# Minibinder design against a Coptis chinensis transposase-associated domain-containing protein

Target sequence: MSQPIPKDWMNEIDRFGIVYKQGVSDFIQFASDKDPTSTTCPCPCNKCRNRKRFPFDIVRKHLILHGIESTYRVWVLHGENPYKDRMVDRDAEENDEVKDSNGESC

Starting binder: GSEEEEKEKLYKKLKKRYLRILKKFLKYLEEKGDELAEKFEEAIEKLENAKNDNEANQKIVAEAFEETDDETFDEVIEEVQEEEAEEEKKKKKG

Here is the predicted structure of the unmutated complex.
């Protein structure tokens, strides 16, 4: 069910434009969804480089003002698992006819 | 080549937007009597004299907004985008 996370916005040169700002909002939403009990996350901006935690609104500002670290392509510190692209695709169950005998309900 | 010319045009367009953002926020700061107004005046002058280097120009803007409120920052950017759209309408009319 989950779509691949769009990350082309990370290379956008206009950090004050709509494309980059929407990408930052999507990143914050993703991080918040993955850890709904926390109000902070590591800040992946070029100044913090995932070495400092801040409230989400501060991380948002840092990402716009300083840019996201371009090498941070898989967001493992914010809950991304690159091996789950198709594991929760409930609309494509027919393509995975092999019995799902595991107890892994994600 | 022609790729360099397109990049130069884009960078000039972005620089004009960044100046509008700074000037809009300066107005807000002056209305409130905020001491940060002087910082924005310096940033505007620095940007007006800057070369066509987008990364350096964005750093000027980022440094100016470093101590400002997140909510106001977003509002100013949206207002500038609306003003740019209105100016395009005038160009079509004229």
């Amino acid at each position: 069910m989950s779509q691949p996370i769009p990350k082309d916005w990370m290379n956008e040169i206009d950090r004050f434009g709509i494309v980059y700002k929407q990408g930052v909002s999507d990143f914050i939403q993703f991080a918040s969804d993955k850890d709904p009990t926390s109000t902070t996350c590591p800040c992946p901006c070029n100044k913090c480089r995932n070495r400092k935690r801040f409230p989400f609104d501060i991380v948002r500002k840092h990402l716009i003002l300083h840019g996201i670290e371009s090498t941070y392509r898989v967001w493992v510190l914010h809950g991304e698992n690159p091996y789950k692209d198709r594991m929760v695709d409930r609309d494509a169950e027919e393509n995975d006819e092999v019995k799902d005998s595991n107890g892994e309900s994600c | 080549g022609s790729e360099e010319e397109e990049k130069e045009k884009l960078y000039k367009k972005l620089k004009k937007r960044y100046l509008r953002i700074l000037k809009k926020f300066l107005k807000y700061l002056e209305e409130k009597g905020d001491e940060l107004a002087e910082k924005f005046e310096e940033a505007i002058e620095k940007l007006e004299n800057a070369k066509n280097d987008n990364e350096a120009n964005q750093k000027i803007v980022a440094e100016a907004f470093e101590e400002t409120d997140d909510e106001t920052f977003d509002e100013v950017i949206e207002e500038v985008q609306e003003e740019e759209a209105e100016e395009e309408k005038k160009k079509k009319k004229g």

All structures and binding outcomes here are predictions from modelled target–binder complexes, not measurements.

## Round 1: Gln58Arg/Thr68Asp

After Gln58Arg/Thr68Asp in the binder, the predicted interface was plausibly as stable as before, and the starting design remained the running best. In helix 3, Gln58 had hydrogen-bonded to the backbone of target Ile13 and Arg15. Arginine lost those bonds and its packing on target Phe16, and brought a like charge near target Arg15. The loop residue Asp68 kept its backbone bond to target Lys61. The contacts did not explain why the losses were tolerated.

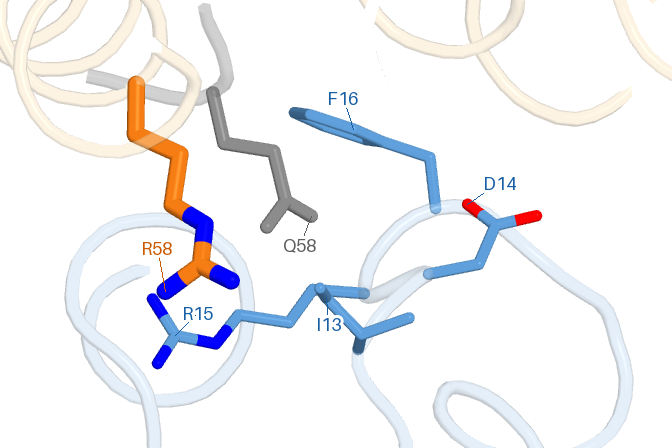
Gln58Arg beside target Ile13, Asp14, Arg15 and Phe16, with the old side chain gray, the new one orange and target residues blue. The close-ups each come from a single predicted structure, whose polar contacts are dashed; the text follows the consensus of the predictions, so the two can differ.

## Round 2: Ile21Met/Asp74Met

Under Ile21Met/Asp74Met, the modelled interface became stronger, and the pair entered the running best. Binder Met21, in helix 1, packed against target Phe16 as isoleucine had. In helix 4, Met74 traded aspartate's salt bridges with target Lys21 and Arg60 for packing against both and against target Ile64. Lysine and arginine have long hydrocarbon stems, so covering these may have been worth more than pairing with their charges, although neither replacement was tested alone.

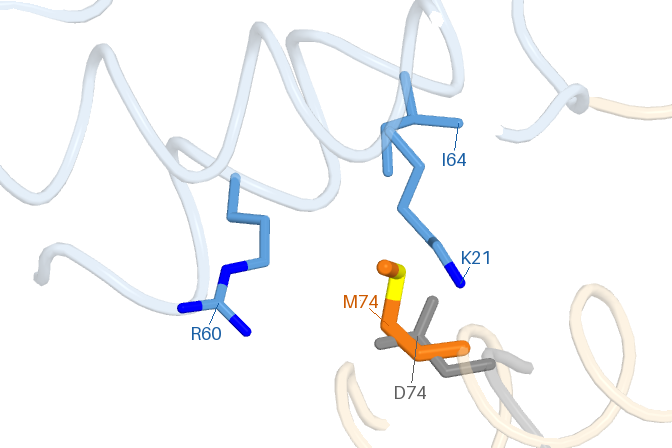
Asp74Met with target Lys21, Arg60 and Ile64.

## Round 3: Phe65Asp/Phe73Asn

Phe65Asp/Phe73Asn was predicted to underperform the running best by a wide margin and was dropped. Binder Phe65, in helix 3, had rested on target Leu65, while Phe73, in helix 4, had lain against target Phe16, Lys61, Ile64 and Leu65. The variant could not be placed reliably on the target. Small polar side chains probably left this largely hydrophobic patch poorly covered.

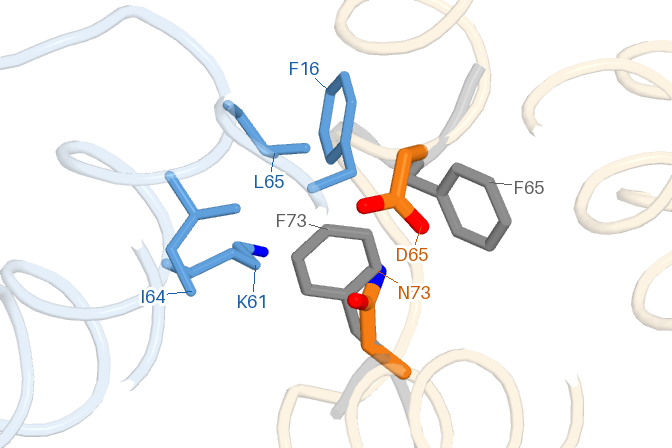
Phe73Asn and Phe65Asp, laid onto the earlier design's pose, with target Phe16, Lys61, Ile64 and Leu65.

## Round 4: Glu78Asp

Given Glu78Asp, expected binding was essentially unaltered, so the running best stood. Binder Glu78, in helix 4, had only grazed target Lys21, whereas the shorter aspartate formed a salt bridge with it. Elsewhere, binder Tyr18 lost its hydrogen bond to target Asp14. The changes may have cancelled, or the bridge may have added little, as is common where water competes for the charges.

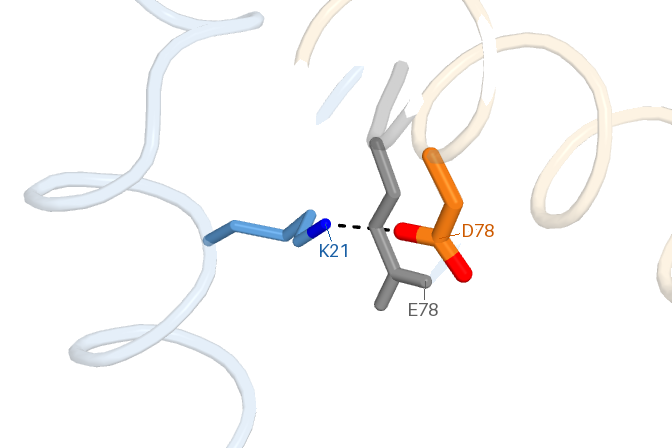
Glu78Asp with target Lys21.

## Round 5: Asp70Pro

Asp70Pro was a predicted improvement on the running best and was carried forward. Near the start of binder helix 4, aspartate had made only marginal contact with target Asp57 and Lys61, and proline packed against both. Binder Glu66 also gained a hydrogen bond to target His66, while binder Tyr18 lost its bond to target Asp14. Proline often suits a helix's first turn, and here it plausibly helped by providing a compact surface without a negative charge beside target Asp57.

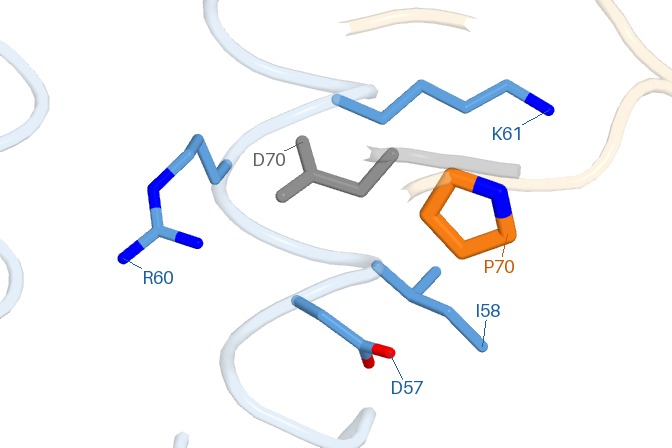
Asp70Pro with target Asp57, Ile58, Arg60 and Lys61.

## Round 6: Phe65Met/Pro70Thr

The Phe65Met/Pro70Thr change seemed to do little to predicted binding and was not kept. Binder Met65 preserved the packing on target Leu65 and the backbone bond to target Lys61, and Thr70 sat against target Asp57 and Lys61 as proline had. Binder Gln58 and Gln81 lost contacts with target Arg15 and Phe16, respectively. The result suggested that neither ring was essential, provided position 65 stayed hydrophobic and position 70 small and uncharged.

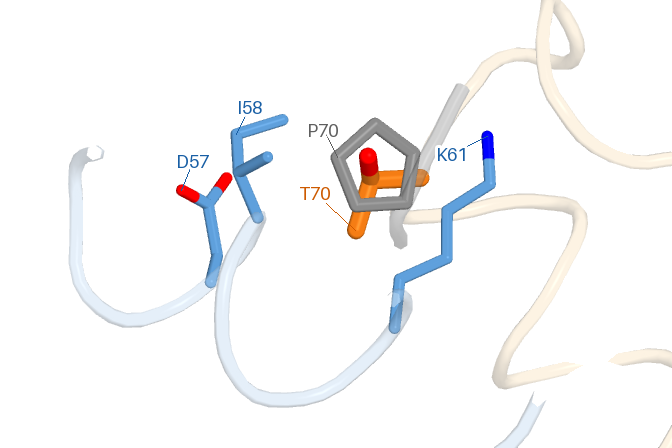
Pro70Thr with target Asp57, Ile58 and Lys61.

## Round 7: Leu14His/Phe73Arg

After Leu14His/Phe73Arg, the modelled interface was plausibly far less stable, and the pair was discarded. Binder Leu14, in helix 1, had packed against target Asp14, and Phe73 had covered the patch around target Phe16. No trustworthy binding arrangement emerged. Arginine would put a positive charge among hydrophobic side chains and near target Lys61, a likely penalty, though the histidine may also have contributed.

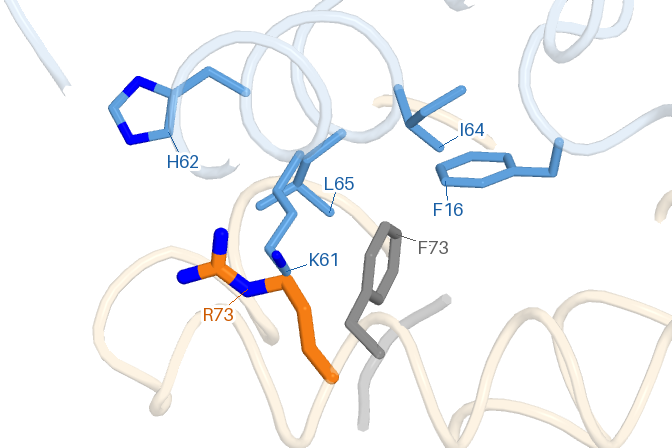
Phe73Arg with target Phe16, Lys61, His62, Ile64 and Leu65.

## Round 8: Val61Ile/Met74Tyr

Under Val61Ile/Met74Tyr, the computed interface became weaker, and the running best was retained. In binder helix 3, Val61 had packed on target Phe16, but isoleucine merely brushed target Leu65. Binder Tyr74 hydrogen-bonded to the backbone of target Asp57 and Lys61 and packed against target Arg60 and Lys61, giving up methionine's contacts with target Lys21 and Ile64. The new bonds apparently could not make up for the packing lost across the pair.

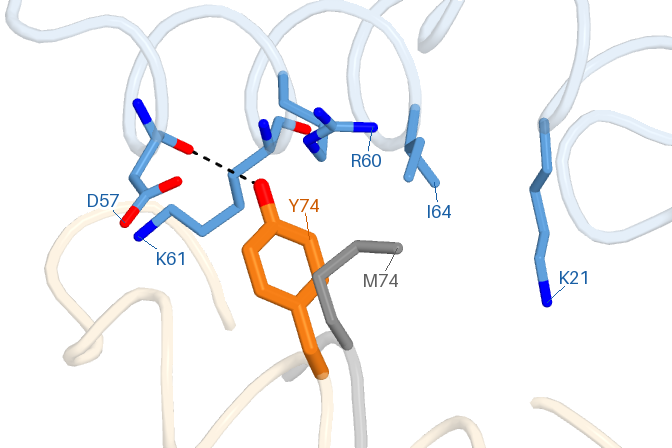
Met74Tyr with target Lys21, Asp57, Arg60, Lys61 and Ile64.

## Round 9: Ala62Phe/Glu67Ser

Ala62Phe/Glu67Ser fell far short of the running best in the predictions and was set aside. Binder Ala62, in helix 3, had sat against target Leu65, whereas phenylalanine lay on target His66. Binder Gln58 lost contacts with target Ile13 and Arg15, and binder Val61 came off target Phe16. Loop position 67 only skimmed target Lys61 before and after, so the likelier cause was the bulky ring displacing helix 3.

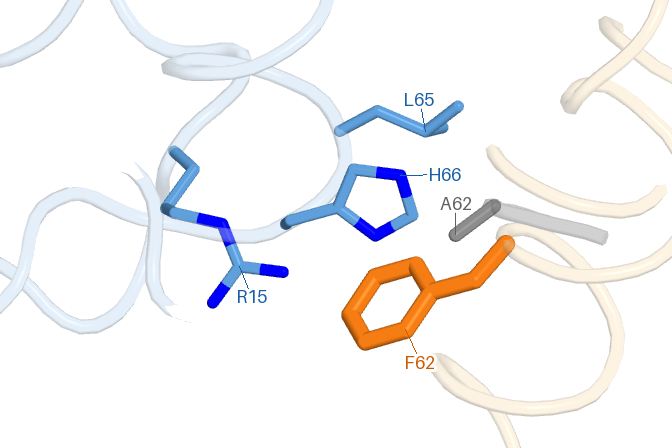
Ala62Phe with target Arg15, Leu65 and His66.

## Round 10: Met21Val/Phe73Tyr

Given Met21Val/Phe73Tyr, expected binding was greatly diminished, and neither replacement was kept. Binder Met21 and Phe73 had both touched target Phe16, and the variant's position on the target was uncertain. Valine has less reach than methionine, while tyrosine adds a hydroxyl that is costly to bury without a bonding partner. Either could have disturbed the packing.

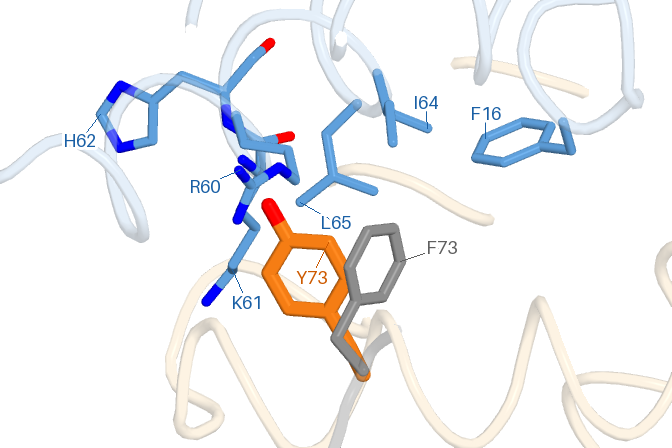
Phe73Tyr, laid onto the earlier design's pose, with target Phe16, Arg60, Lys61, His62, Ile64 and Leu65.

## Round 11: Pro70Met

Pro70Met was a predicted regression from the running best, so proline stayed. Methionine packed against target Arg60 and Lys61 rather than Asp57 and Lys61. Binder Phe65 lost its hold on target Lys61 and Leu65, although binder Tyr18 regained its bond to target Asp14 and binder Gln58 shifted its bond with target Arg15 to the backbone. A long side chain seemed to fit less well than proline or threonine, perhaps by nudging the end of helix 3 away.

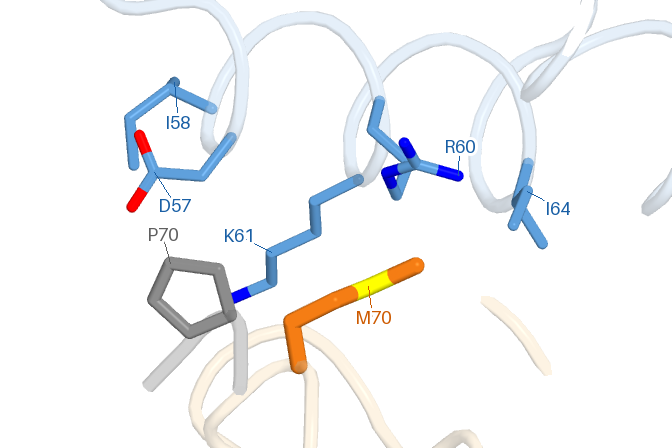
Pro70Met with target Asp57, Ile58, Arg60, Lys61 and Ile64.

## Round 12: Ala62Thr/Gln81Asn

The Ala62Thr/Gln81Asn change seemed to help predicted binding, and both replacements joined the running best. Binder Thr62 kept alanine's packing on target Leu65 and added a hydrogen bond to that residue's backbone. In helix 4, Asn81 reproduced glutamine's contacts, bonding to target Lys21 and the backbone of target Phe16 while resting on target Ile18. Threonine's hydroxyl, on a side chain much smaller than phenylalanine, was the visible gain, but the shorter amide may have contributed too.

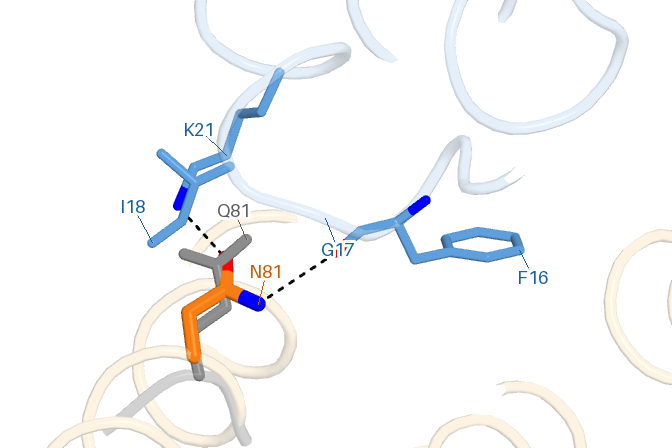
Gln81Asn with target Phe16, Gly17, Ile18 and Lys21.

## Round 13: Glu66Leu/Glu78Trp

After Glu66Leu/Glu78Trp, the predicted interface was plausibly less stable, and the pair was not adopted. At the end of binder helix 3, Glu66 had formed a salt bridge with target Lys47 and a hydrogen bond with target His66. Leucine kept only the backbone bond to target Lys61. Binder Trp78 and Ile77 gained packing on target Lys21, while binder Gln58 lost its packing on target Arg15. The added hydrophobic contact probably did not repay the loss of glutamate's polar partners.

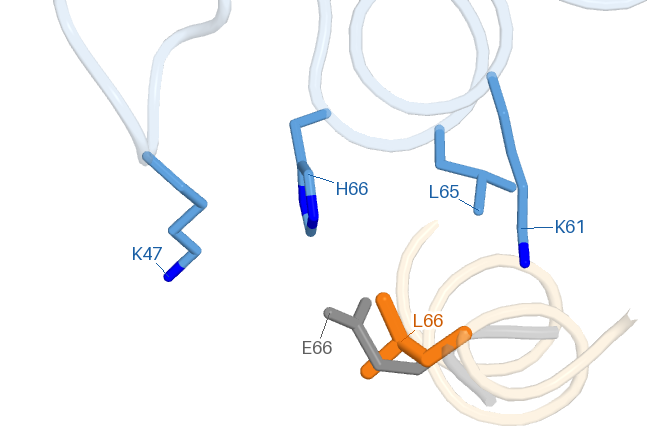
Glu66Leu with target Lys47, Lys61, Leu65 and His66.

## Round 14: Gln58Met/Thr72Glu

Under Gln58Met/Thr72Glu, the modelled interface became neither clearly stronger nor weaker, leaving the running best in place. Binder Met58 gave up glutamine's hydrogen bonds to target Ile13 and Arg15 but packed against target Arg15 and Phe16, possibly an even exchange. Binder position 72, in helix 4, had no consistent contact with the target as either threonine or glutamate.

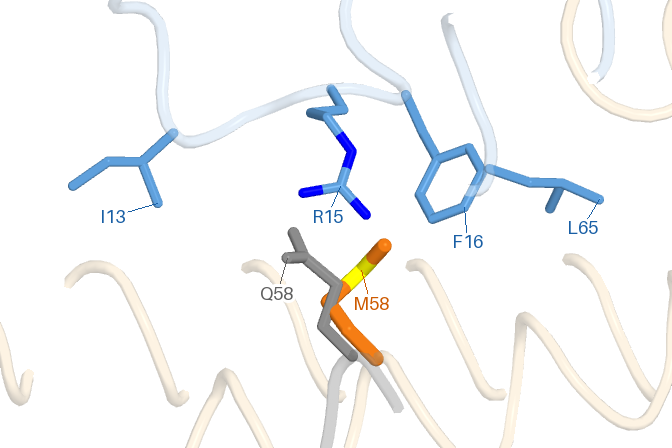
Gln58Met with target Ile13, Arg15, Phe16 and Leu65.

## Round 15: Asn54Asp/Phe73Tyr

Asn54Asp/Phe73Tyr was predicted to perform far below the running best and was discarded. Binder Asn54, in helix 3, had scarcely reached target Ile13, whereas Phe73 was central to the hydrophobic contact. The variant had no dependable placement on the target. Tyrosine had now fared badly with two different companions, which suggested that this site disfavored even an added hydroxyl, although Phe73Tyr was never tested alone.

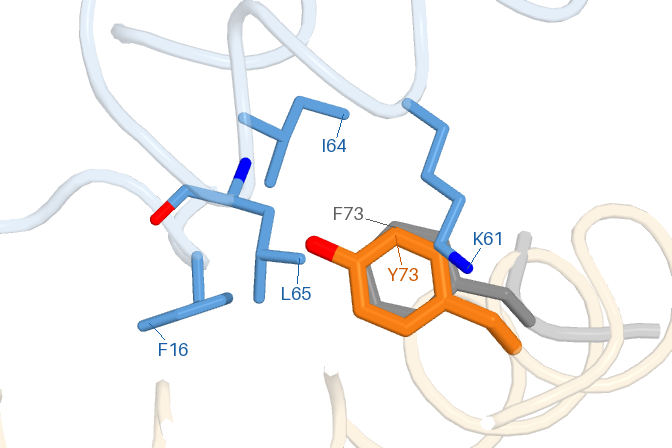
Phe73Tyr with target Phe16, Lys61, Ile64 and Leu65.

## Round 16: Met21Gln/Asn81Met

Given Met21Gln/Asn81Met, expected binding was diminished, and the running best stood. Binder Gln21 still packed on target Phe16, though with a more polar side chain. Binder Met81 lost asparagine's hydrogen bonds and only grazed target Phe16, Gly17 and Ile18. Binder Arg17 and Gln58 also lost packing on target Phe16 and Arg15, respectively. The pair plausibly mismatched both sites, putting an amide against an aromatic ring and a nonpolar chain where an amide had bonded.

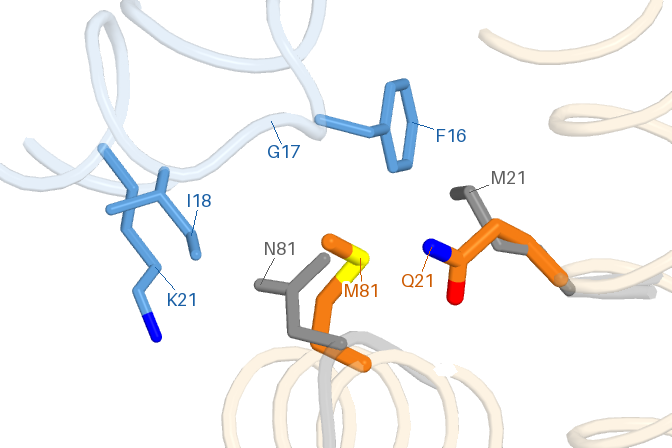
Asn81Met and Met21Gln with target Phe16, Gly17, Ile18 and Lys21.

## Round 17: Arg17Tyr

Arg17Tyr was a large predicted regression from the running best, so arginine stayed. In binder helix 1, Arg17 had formed a salt bridge with target Asp14 and packed against target Phe16, whereas tyrosine hardly reached Asp14. Binder Gln58, Met74 and Asn81 also lost contacts, although binder Ile77 gained packing on target Lys21. This single replacement suggested that arginine's charge and long stem helped seat the whole binder.

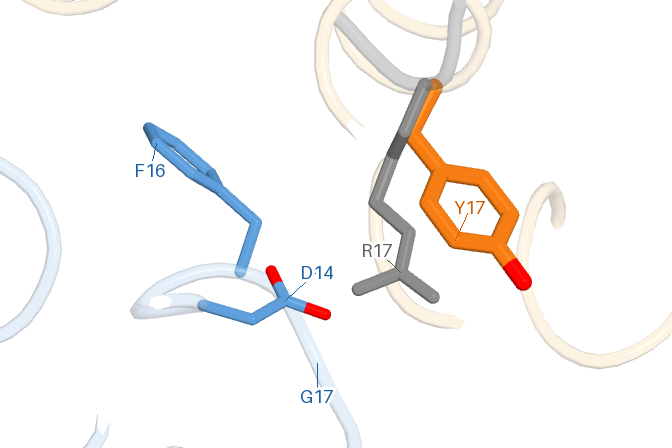
Arg17Tyr with target Asp14, Phe16 and Gly17.

## Round 18: Gln58Met

The Gln58Met change, made alone, seemed to do almost nothing to predicted binding and was not kept. Binder Met58 again lay against target Arg15 and Phe16 without glutamine's hydrogen bonds. Since arginine had also been tolerated in round 1, those bonds appeared dispensable when another long side chain could pack on target Arg15.

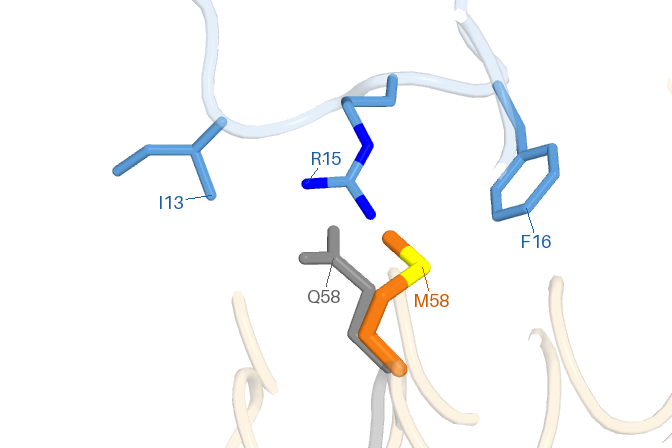
Gln58Met with target Ile13, Arg15 and Phe16.

## Round 19: Thr68Ser

After Thr68Ser, the modelled interface was plausibly as stable as before, and threonine was retained. In the binder loop between helices 3 and 4, serine kept the backbone bond to target Lys61 but lost threonine's side-chain bond to it. As with aspartate in round 1, the backbone contact survived, suggesting that the side chain mattered little.

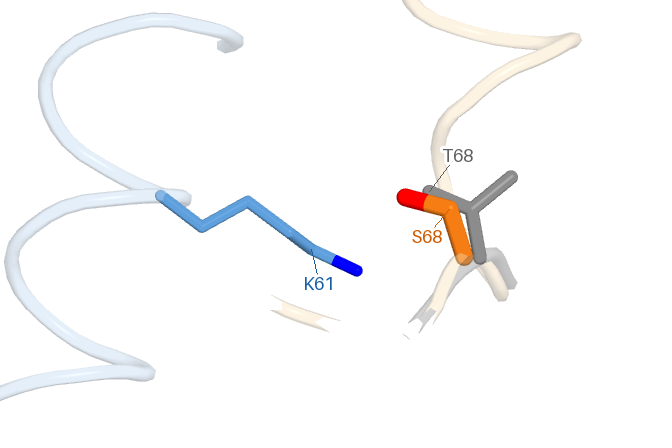
Thr68Ser with target Lys61.

## The best design and what the target favors

The overall best design came from round 12 and carried Ile21Met/Ala62Thr/Asp70Pro/Asp74Met/Gln81Asn. It was predicted to bind far better than the starting binder, with a confidently modelled interface.

Final binder: GSEEEEKEKLYKKLKKRYLRMLKKFLKYLEEKGDELAEKFEEAIEKLENAKNDNEANQKIVTEAFEETDPETFMEVIEEVNEEEAEEEKKKKKG

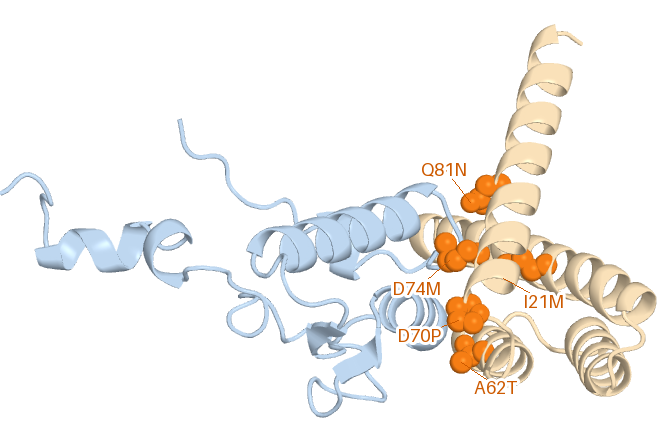
The final complex, with the target pale blue, the binder pale orange and side chains that differ from the start shown as orange spheres.

The predictions favored hydrophobic cover over target Phe16, Ile64 and Leu65. Binder Phe73 spanned all three, supported by Tyr18, Met21, Val61 and Ile77 on target Phe16 and by phenylalanine or methionine at binder position 65 on target Leu65. Binder Met74 extended that cover to the stems of target Lys21 and Arg60.

Around this core, the predictions favored specific polar partners on the binder: Arg17 for target Asp14, Glu66 for target Lys47 and His66, and an amide at position 81 for target Lys21 and the Phe16 backbone. Small side chains suited binder positions 62 (threonine) and 70 (proline, or probably threonine). Binder positions 58, 68 and 72 tolerated the replacements tried, and position 78 accepted either acidic residue.

The predictions argued against polar or charged replacements of binder Phe73, tyrosine included, against bulk at binder positions 62 and 70, and against removing the polar groups at binder positions 17, 66 and 81. Only the preferences at positions 17 and 70 were supported by single replacements that changed the outcome, so the others, inferred from pairs, were less certain.